Q: What chemical problem does this site pose?

A: The target, a nitroreductase family deazaflavin-dependent oxidoreductase from Microbispora, presents a largely hydrophobic helix beside arginine-rich loops. A binder must cover greasy side chains while accommodating nearby charges. All structures and binding changes here are computed, and none is confirmed by measurement.

Q: The target sequence is: MARRSRLFNLAIKCICDWHVRTYRRTGGRRPATMRGIPVLLLTTRGRRTGLPRTRPVGYGRDGRRFVVIASNGGDDATPAWWLNLRHDPVAEIEVGGAGGLTALKVRAVEATGEEYERLWRMMSRRHPVYEGYKGMTPRHIPVVVLDPLDALPA

The starting 92-residue minibinder, our first template, is: DDEDDEGLAAVFRAAIAAGDAVADFFRSNYFQDDLATAAVWSENISLKVAIVDLAVAGGLDDPVDELLRYAENDPDAPEEAKEELRRRARRR

The predicted pose of the binder on its target:
């Protein structure tokens, strides 16, 4: 059990690290999705270490804002990137587009109430897999808005 | 990066040899785009082979055909990568 779990975790880490490097190298063109959901790279500050941590995360757009769902694939555990954002809501994203890779500073805000319902519906209509994740876990799945910061350095 | 690709291939081979649940990644579809991207675009043959072997270990009936379908839907995918996937499909 422990040896298999350790190797499994290593493989997931290696795939994710490979994804980050390849996404950056290709200007965000490949790999462009996870389970058909467009991805961005989200860099948060580790709450224990203070060091940057980058993960590919599925996203949607709501005007100029980016919407990410802390589903962790339907796992009962909260994804580390959301825990990091709750500690320090300022983060960086890198997202691919027609003109290549765009890097932005953002501020994370958890959606609540009617905004939660609207954004969940928007995301699940675009990507029905999110409704599947909701059925896989009893925990509340946060919807997180990443709002670009206006005061970017020149 | 060829060194990074060799590292990932080695991890996949170790997982297959150990009977590790990593083979189920293809079944889950969670990393399918990652694996297909590597299978199509990596110049590292060890990684391409390990990805096919991982899919077989995961119990997919036609893993090469699924990777080829992904590659065929990408107009920029290298023809050499498509030919390698077709060659492996014929060996089944």
């Amino acid at each position: 059990m422990a040896r298999r779990s350790r190797l499994f975790n290593l493989a997931i880490k290696c795939i994710c690290d490979w994804h980050v490097r390849t996404y950056r190298r290709t200007g965000g063109r490949r790999p462009a999705t996870m389970r058909g959901i467009p991805v961005l790279l989200l860099t948060t500050r580790g709450r224990r270490t203070g060091l940057p941590r980058t993960r590919p995360v599925g996203y949607g757009r709501d005007g100029r804002r980016f919407v990410v769902i802390a589903s962790n694939g339907g796992d009962d555990a909260t994804p580390a990137w959301w825990l990091n954002l709750r500690h320090d809501p300022v983060a960086e994203i890198e997202v691919g587009g027609a003109g290549g890779l765009t890097a932005l500073k953002v501020r994370a805000v958890e959606a609540t109430g009617e905004e939660y319902e609207r954004l969940w519906r928007m995301m699940s209509r675009r990507h029905p897999v999110y409704e599947g994740y909701k059925g896989m876990t009893p925990r509340h799945i946060p919807v997180v808005v990443l709002d670009p910061l206006d005061a970017l350095p020149a | 990066d060829d060194e990074d690709d060799e590292g990932l291939a080695a991890v996949f081979r170790a997982a297959i040899a150990a009977g590790d649940a990593v083979a189920d990644f293809f079944r889950s579809n969670y990393f399918q785009d990652d694996l297909a991207t590597a299978a199509v675009w990596s110049e590292n043959i060890s990684l391409k082979v390990a990805i096919v072997d991982l899919a077989v270990a995961g119990g997919l009936d036609d893993p090469v055909d699924e990777l080829l379908r992904y590659a065929e839907n990408d107009p920029d995918a290298p023809e050499e990568a498509k030919e390698e996937l077709r060659r492996r499909a014929r060996r089944r």

Binder F12 rests against target I15, and binder S28 grazes target R35. What does F12E/S28D do to affinity?

A: It sharply reduces predicted affinity. No reliable pose emerges, though a carboxylate is plausibly costly beside the hydrophobic helix. The template changes only when a candidate beats it.

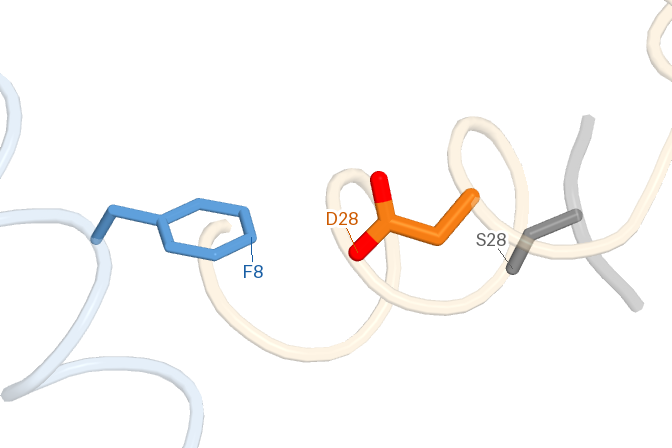
S28D, overlaid on the earlier pose near target F8, with the old side chain gray, the new orange and target residues blue. These views use one predicted model apiece and draw its polar contacts as dashes; the text follows the consensus of the predictions, so the two can differ.

Q: Binder A14 skims target L7, and binder A38 meets target W18. Is A14L/A38L an upgrade?

A: No, a predicted downgrade. The pose is uncertain, so crowding of target W18 by the larger leucine is only a guess.

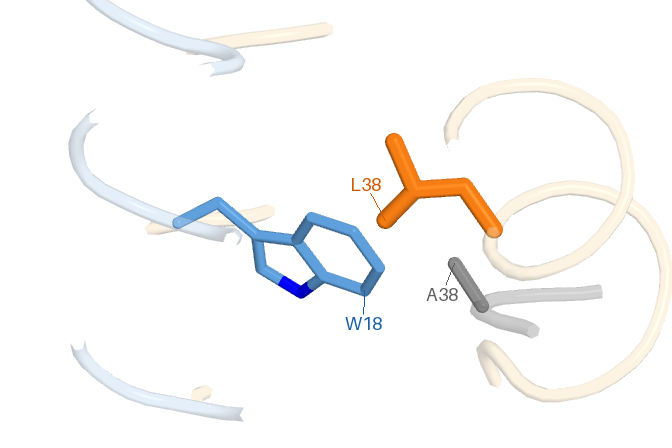
A38L beside target W18.

Q: Binder V11 contacts target L10 and A11, while binder F25 covers target F8, I12 and I15. With V11L/F25N, would binding remain the same?

A: No, predicted binding increases greatly, and this becomes the template. The pose shifts: binder L11 reaches target A11 and C14, binder N25 keeps only target F8, and binder D33 gains a salt bridge to target R35. Leucine may fill the space between helices better, but neither substitution is tested alone.

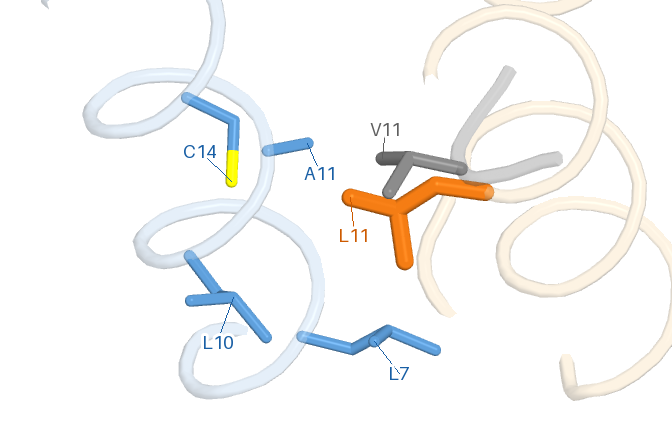
V11L among target L7, L10, A11 and C14.

Q: Binder D24 brushes target R4, and binder L35 lies against target I12. Is D24T/L35R tighter or looser than the template?

A: Much looser, by prediction, with no dependable pose. Arginine probably suits that nonpolar patch poorly, and both substitutions add net positive charge facing an arginine-rich site.

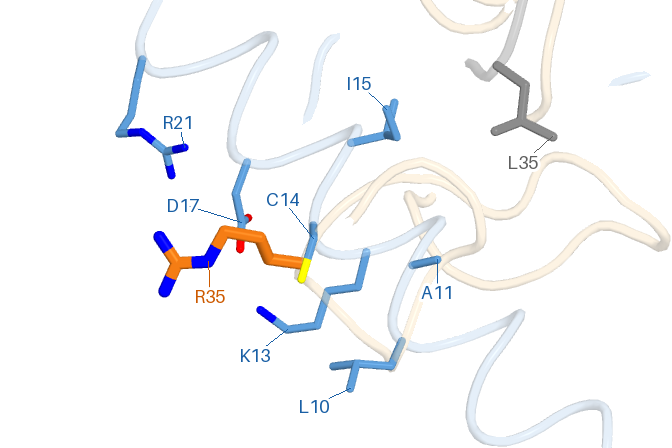
L35R overlaid on the earlier pose, with target residues including K13, C14 and I15.

Q: Binder D5 hydrogen-bonds to target W18, and binder I51 just reaches target I15. How does D5Y/I51L affect affinity?

A: Computed affinity falls. Binder Y5 keeps the bond and leans on target W18, but binder L8 loses that ring and binder L51 has no stable contact. Tyrosine may displace useful packing.

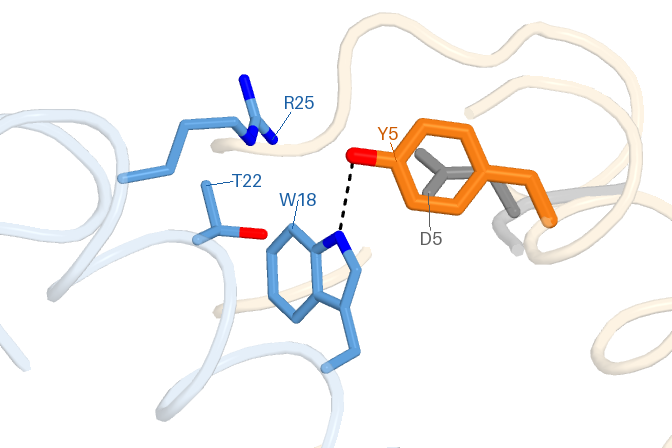
D5Y with target W18, T22 and R25.

Q: Binder F12 now touches target A11 and I15, and binder D34 forms a salt bridge with target R55. Is F12V/D34H an upgrade?

A: Yes, a predicted upgrade, and the new template. Binder V12 only grazes target A11, while binder H34, in helix 2, settles against target C16 and M34. Histidine's ring may suit these sulfur-containing side chains better than a carboxylate, although shrinking position 12 could also contribute.

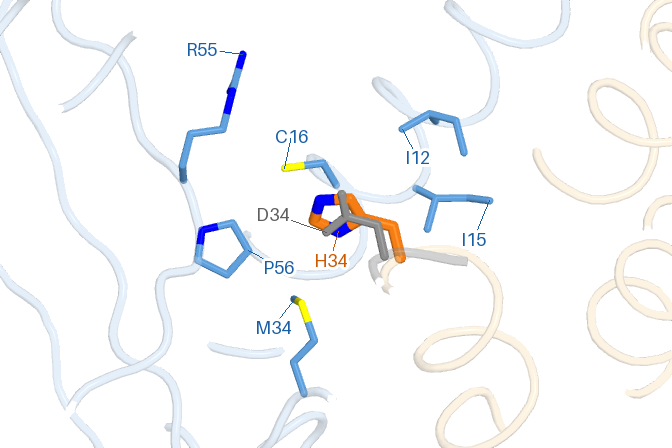
D34H with target residues including C16, M34 and R55.

Q: Binder L11 spans target L10, A11 and C14, and binder N25 meets target F8. Would L11V/N25D leave binding unchanged?

A: No, modelled binding decreases. Aspartate still meets target F8, but valine loses target C14. Shorter reach, a charge beside the aromatic ring, or both could be responsible.

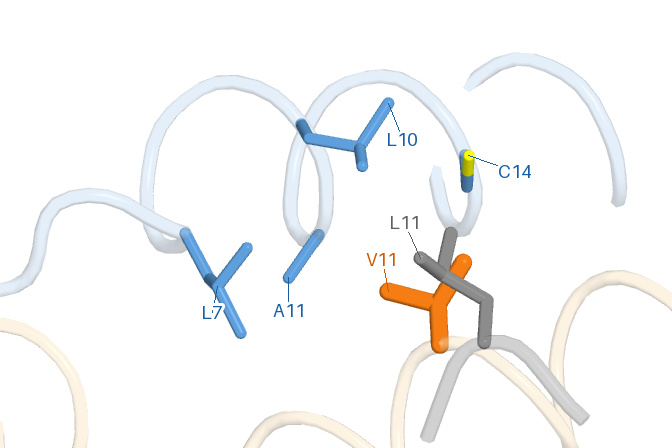
L11V facing target L7, L10, A11 and C14.

Q: Binder D1 lightly touches target R25, and binder N25 sits against target F8. Does D1S/N25D bind more tightly or more loosely?

A: Far more loosely, in the prediction. Serine's contact stays marginal, and aspartate adds a hydrogen bond to target S5. Binder L35 trades target F8 and I12 for I15, which may outweigh that bond.

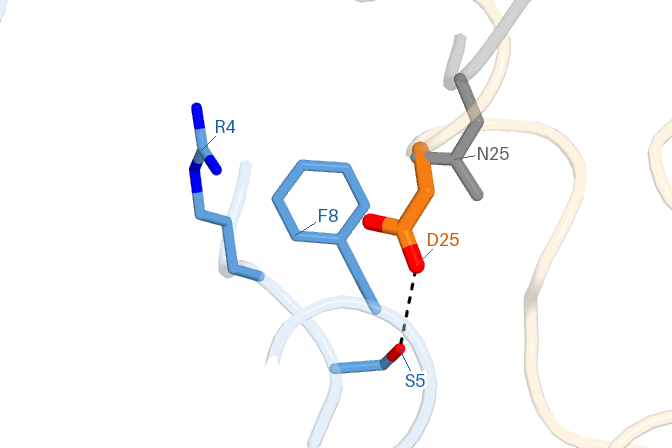
N25D near target R4, S5 and F8.

Q: Binder N25 touches target F8, whereas its loop neighbour F26 has no lasting contact. What does N25D/F26L do to affinity?

A: It lowers predicted affinity. Both new side chains meet target F8, but binder L35 loses it. Every candidate carrying N25D falls behind, suggesting that charge is unwelcome there, though another substitution always accompanies it.

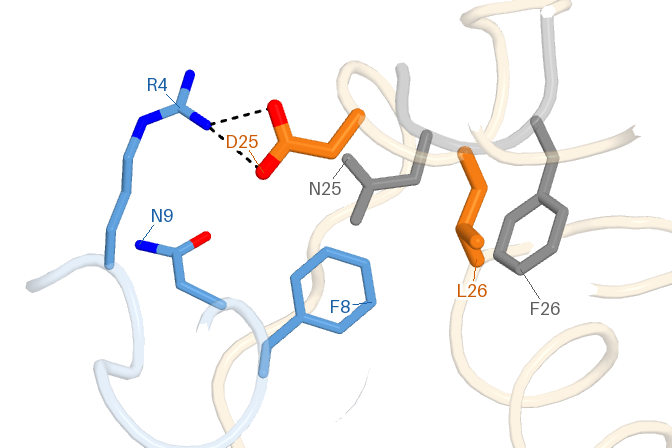
N25D/F26L near target R4, F8 and N9, with the old binder overlaid on the new pose.

Q: Binder N25 adjoins target F8, and binder S42 adjoins target W18. Is N25Q/S42V an upgrade?

A: No, a large computed downgrade. Both contacts persist, and glutamine hydrogen-bonds to target N9. However, binder D5 loses its bond to target W18, and binder L35 leaves target F8. The added bulk may unsettle these neighbours.

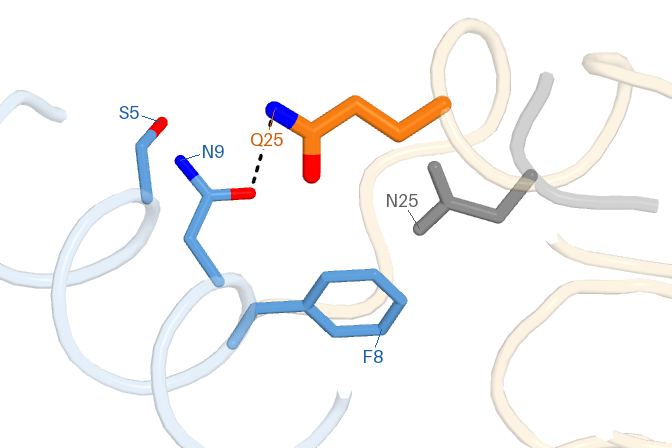
N25Q near target S5, F8 and N9, with the old binder overlaid on the new pose.

Q: Binder L8 nestles among target C14, I15 and W18, and binder L54 contacts target F8. Would binding hold steady with L8V/L54K?

A: No, it is predicted to drop steeply. Valine keeps target C14 and I15 but misses W18, while lysine remains against target F8. Both spots probably prefer leucine, which is longer than valine and lacks lysine's charge.

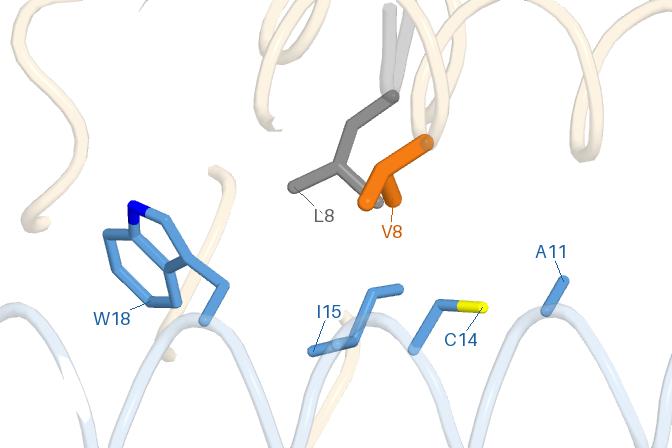
L8V among target A11, C14, I15 and W18.

Q: Binder D1 skims target R25, and binder L35 covers target F8 and I12. Is D1S/L35V tighter or looser?

A: Looser, as modelled. Serine has no stable contact, valine only brushes target I12 and I15, and binder D4 loses its salt bridge to target R21. Valine seems too short for this patch.

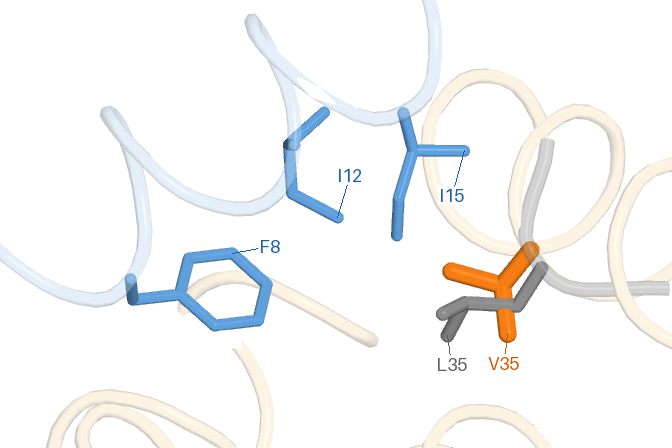
L35V beside target F8, I12 and I15.

Q: Binder S42 touches target W18, and binder E43 lies along target R30, forming a salt bridge. What happens to affinity with S42W/E43D?

A: Predicted affinity falls greatly. Tryptophan contacts target W18, but binder D5 and L8 lose their hold on it, and aspartate scarcely reaches target R30. Crowding and lost reach may both contribute.

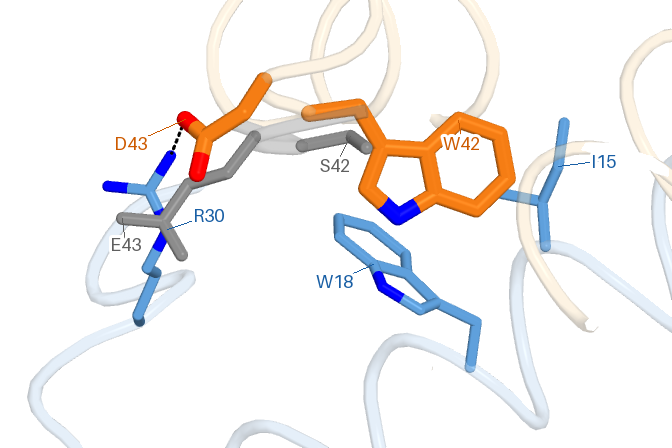
S42W/E43D with target I15, W18 and R30.

Q: In a binder loop, D20 meets target S5 and L7, and V22 meets target R4. Is D20V/V22D an upgrade?

A: No, an expected downgrade. The new valine keeps only target L7, and the new aspartate finds no steady partner. Binder L35 and L54 both lose target F8, so this loop may help position them.

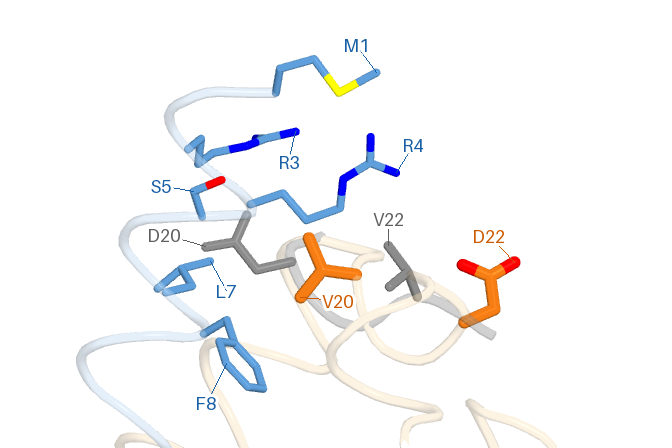
D20V/V22D with target residues including R4, S5, L7 and F8.

Q: Binder D5 hydrogen-bonds to target W18, and binder E43 pairs with target R30. With D5E/E43D preserving both charges, would binding stay the same?

A: No, computed binding decreases. Both polar interactions survive, and the new glutamate adds packing against target W18, but aspartate no longer lies along target R30. Side-chain length may matter as well as charge.

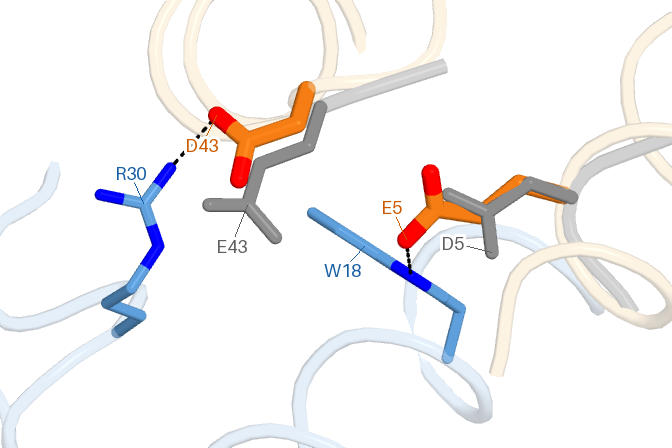
D5E/E43D beside target W18 and R30.

Q: Binder V12 grazes target A11, while binder D74 hydrogen-bonds to target T33 and touches target G36. Is V12I/D74N tighter or looser?

A: Much looser, by prediction. Isoleucine's contact remains slight, asparagine holds neither partner, and binder L35 loses target F8 and I12. The target loop may need the carboxylate, or isoleucine may disturb the packing.

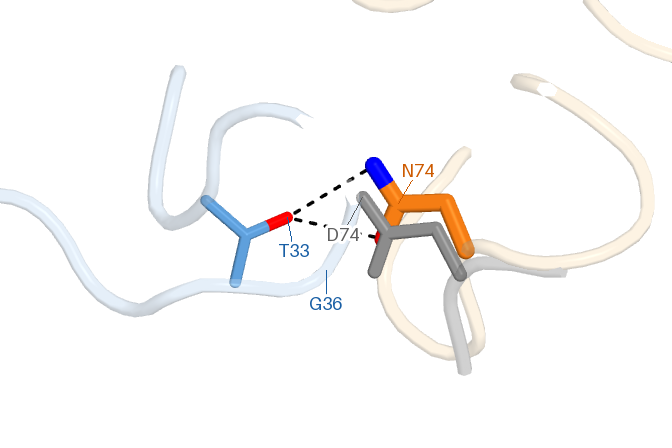
D74N near target T33 and G36.

Q: Binder Y30 brushes target R35, and binder S42 rests against target W18. Is Y30F/S42A an upgrade?

A: No, a large predicted downgrade. Phenylalanine meets target R55 and alanine retains target W18, while binder D4 loses its bridge to target R21 and binder L35 loses target F8. These contacts do not clearly explain why removing the hydroxyls costs so much.

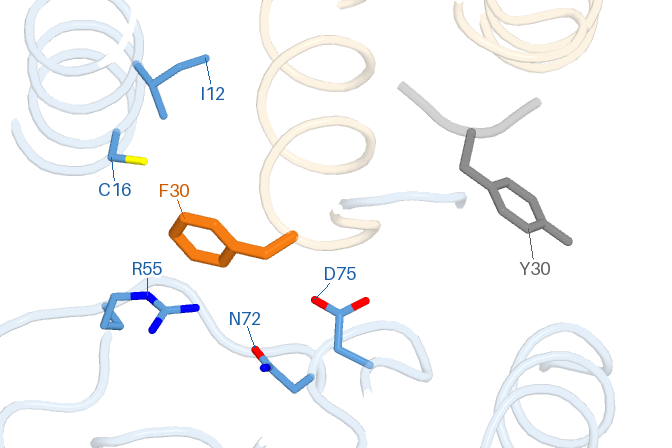
Y30F near target I12, C16 and R55, with the old binder overlaid on the new pose.

Q: Which candidate ranks highest overall?

A: The one carrying V11L/F12V/F25N/D34H, predicted to bind far better than the start, with a confidently modelled interface.

Its sequence is: DDEDDEGLAALVRAAIAAGDAVADNFRSNYFQDHLATAAVWSENISLKVAIVDLAVAGGLDDPVDELLRYAENDPDAPEEAKEELRRRARRR

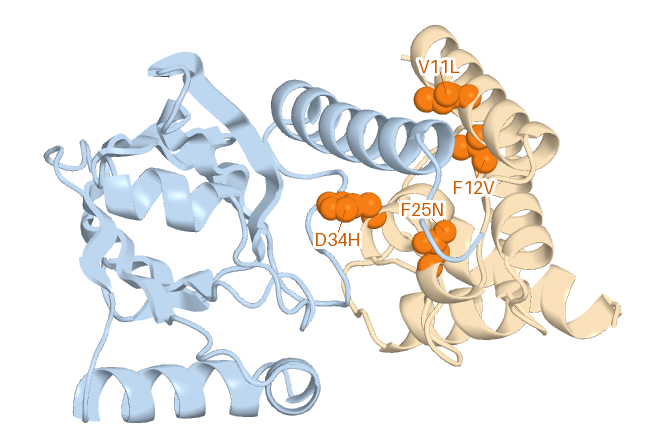
The final complex, with the target pale blue, the binder pale orange and side chains differing from the start as orange spheres.

Q: What does this target want from a binder?

A: The predictions favor leucines at binder positions 8, 11, 35 and 54, covering the target helix from F8 to W18. They also favor binder H34 against target C16 and M34, a neutral N25 and a compact V12 on the binder, and small binder residues, A38 and S42, beside target W18.

Around that core, they favor acidic groups with suitable reach: binder D4, D33, E43 and E80 pair with target arginines, while binder D5 and D74 hydrogen-bond to target W18 and T33, respectively. Because substitutions come in pairs, each preference is an inference. The predictions argue against placing charge on the hydrophobic helix, shortening the leucines, crowding target W18, or gaining a contact at the cost of binder L35's hold on target F8.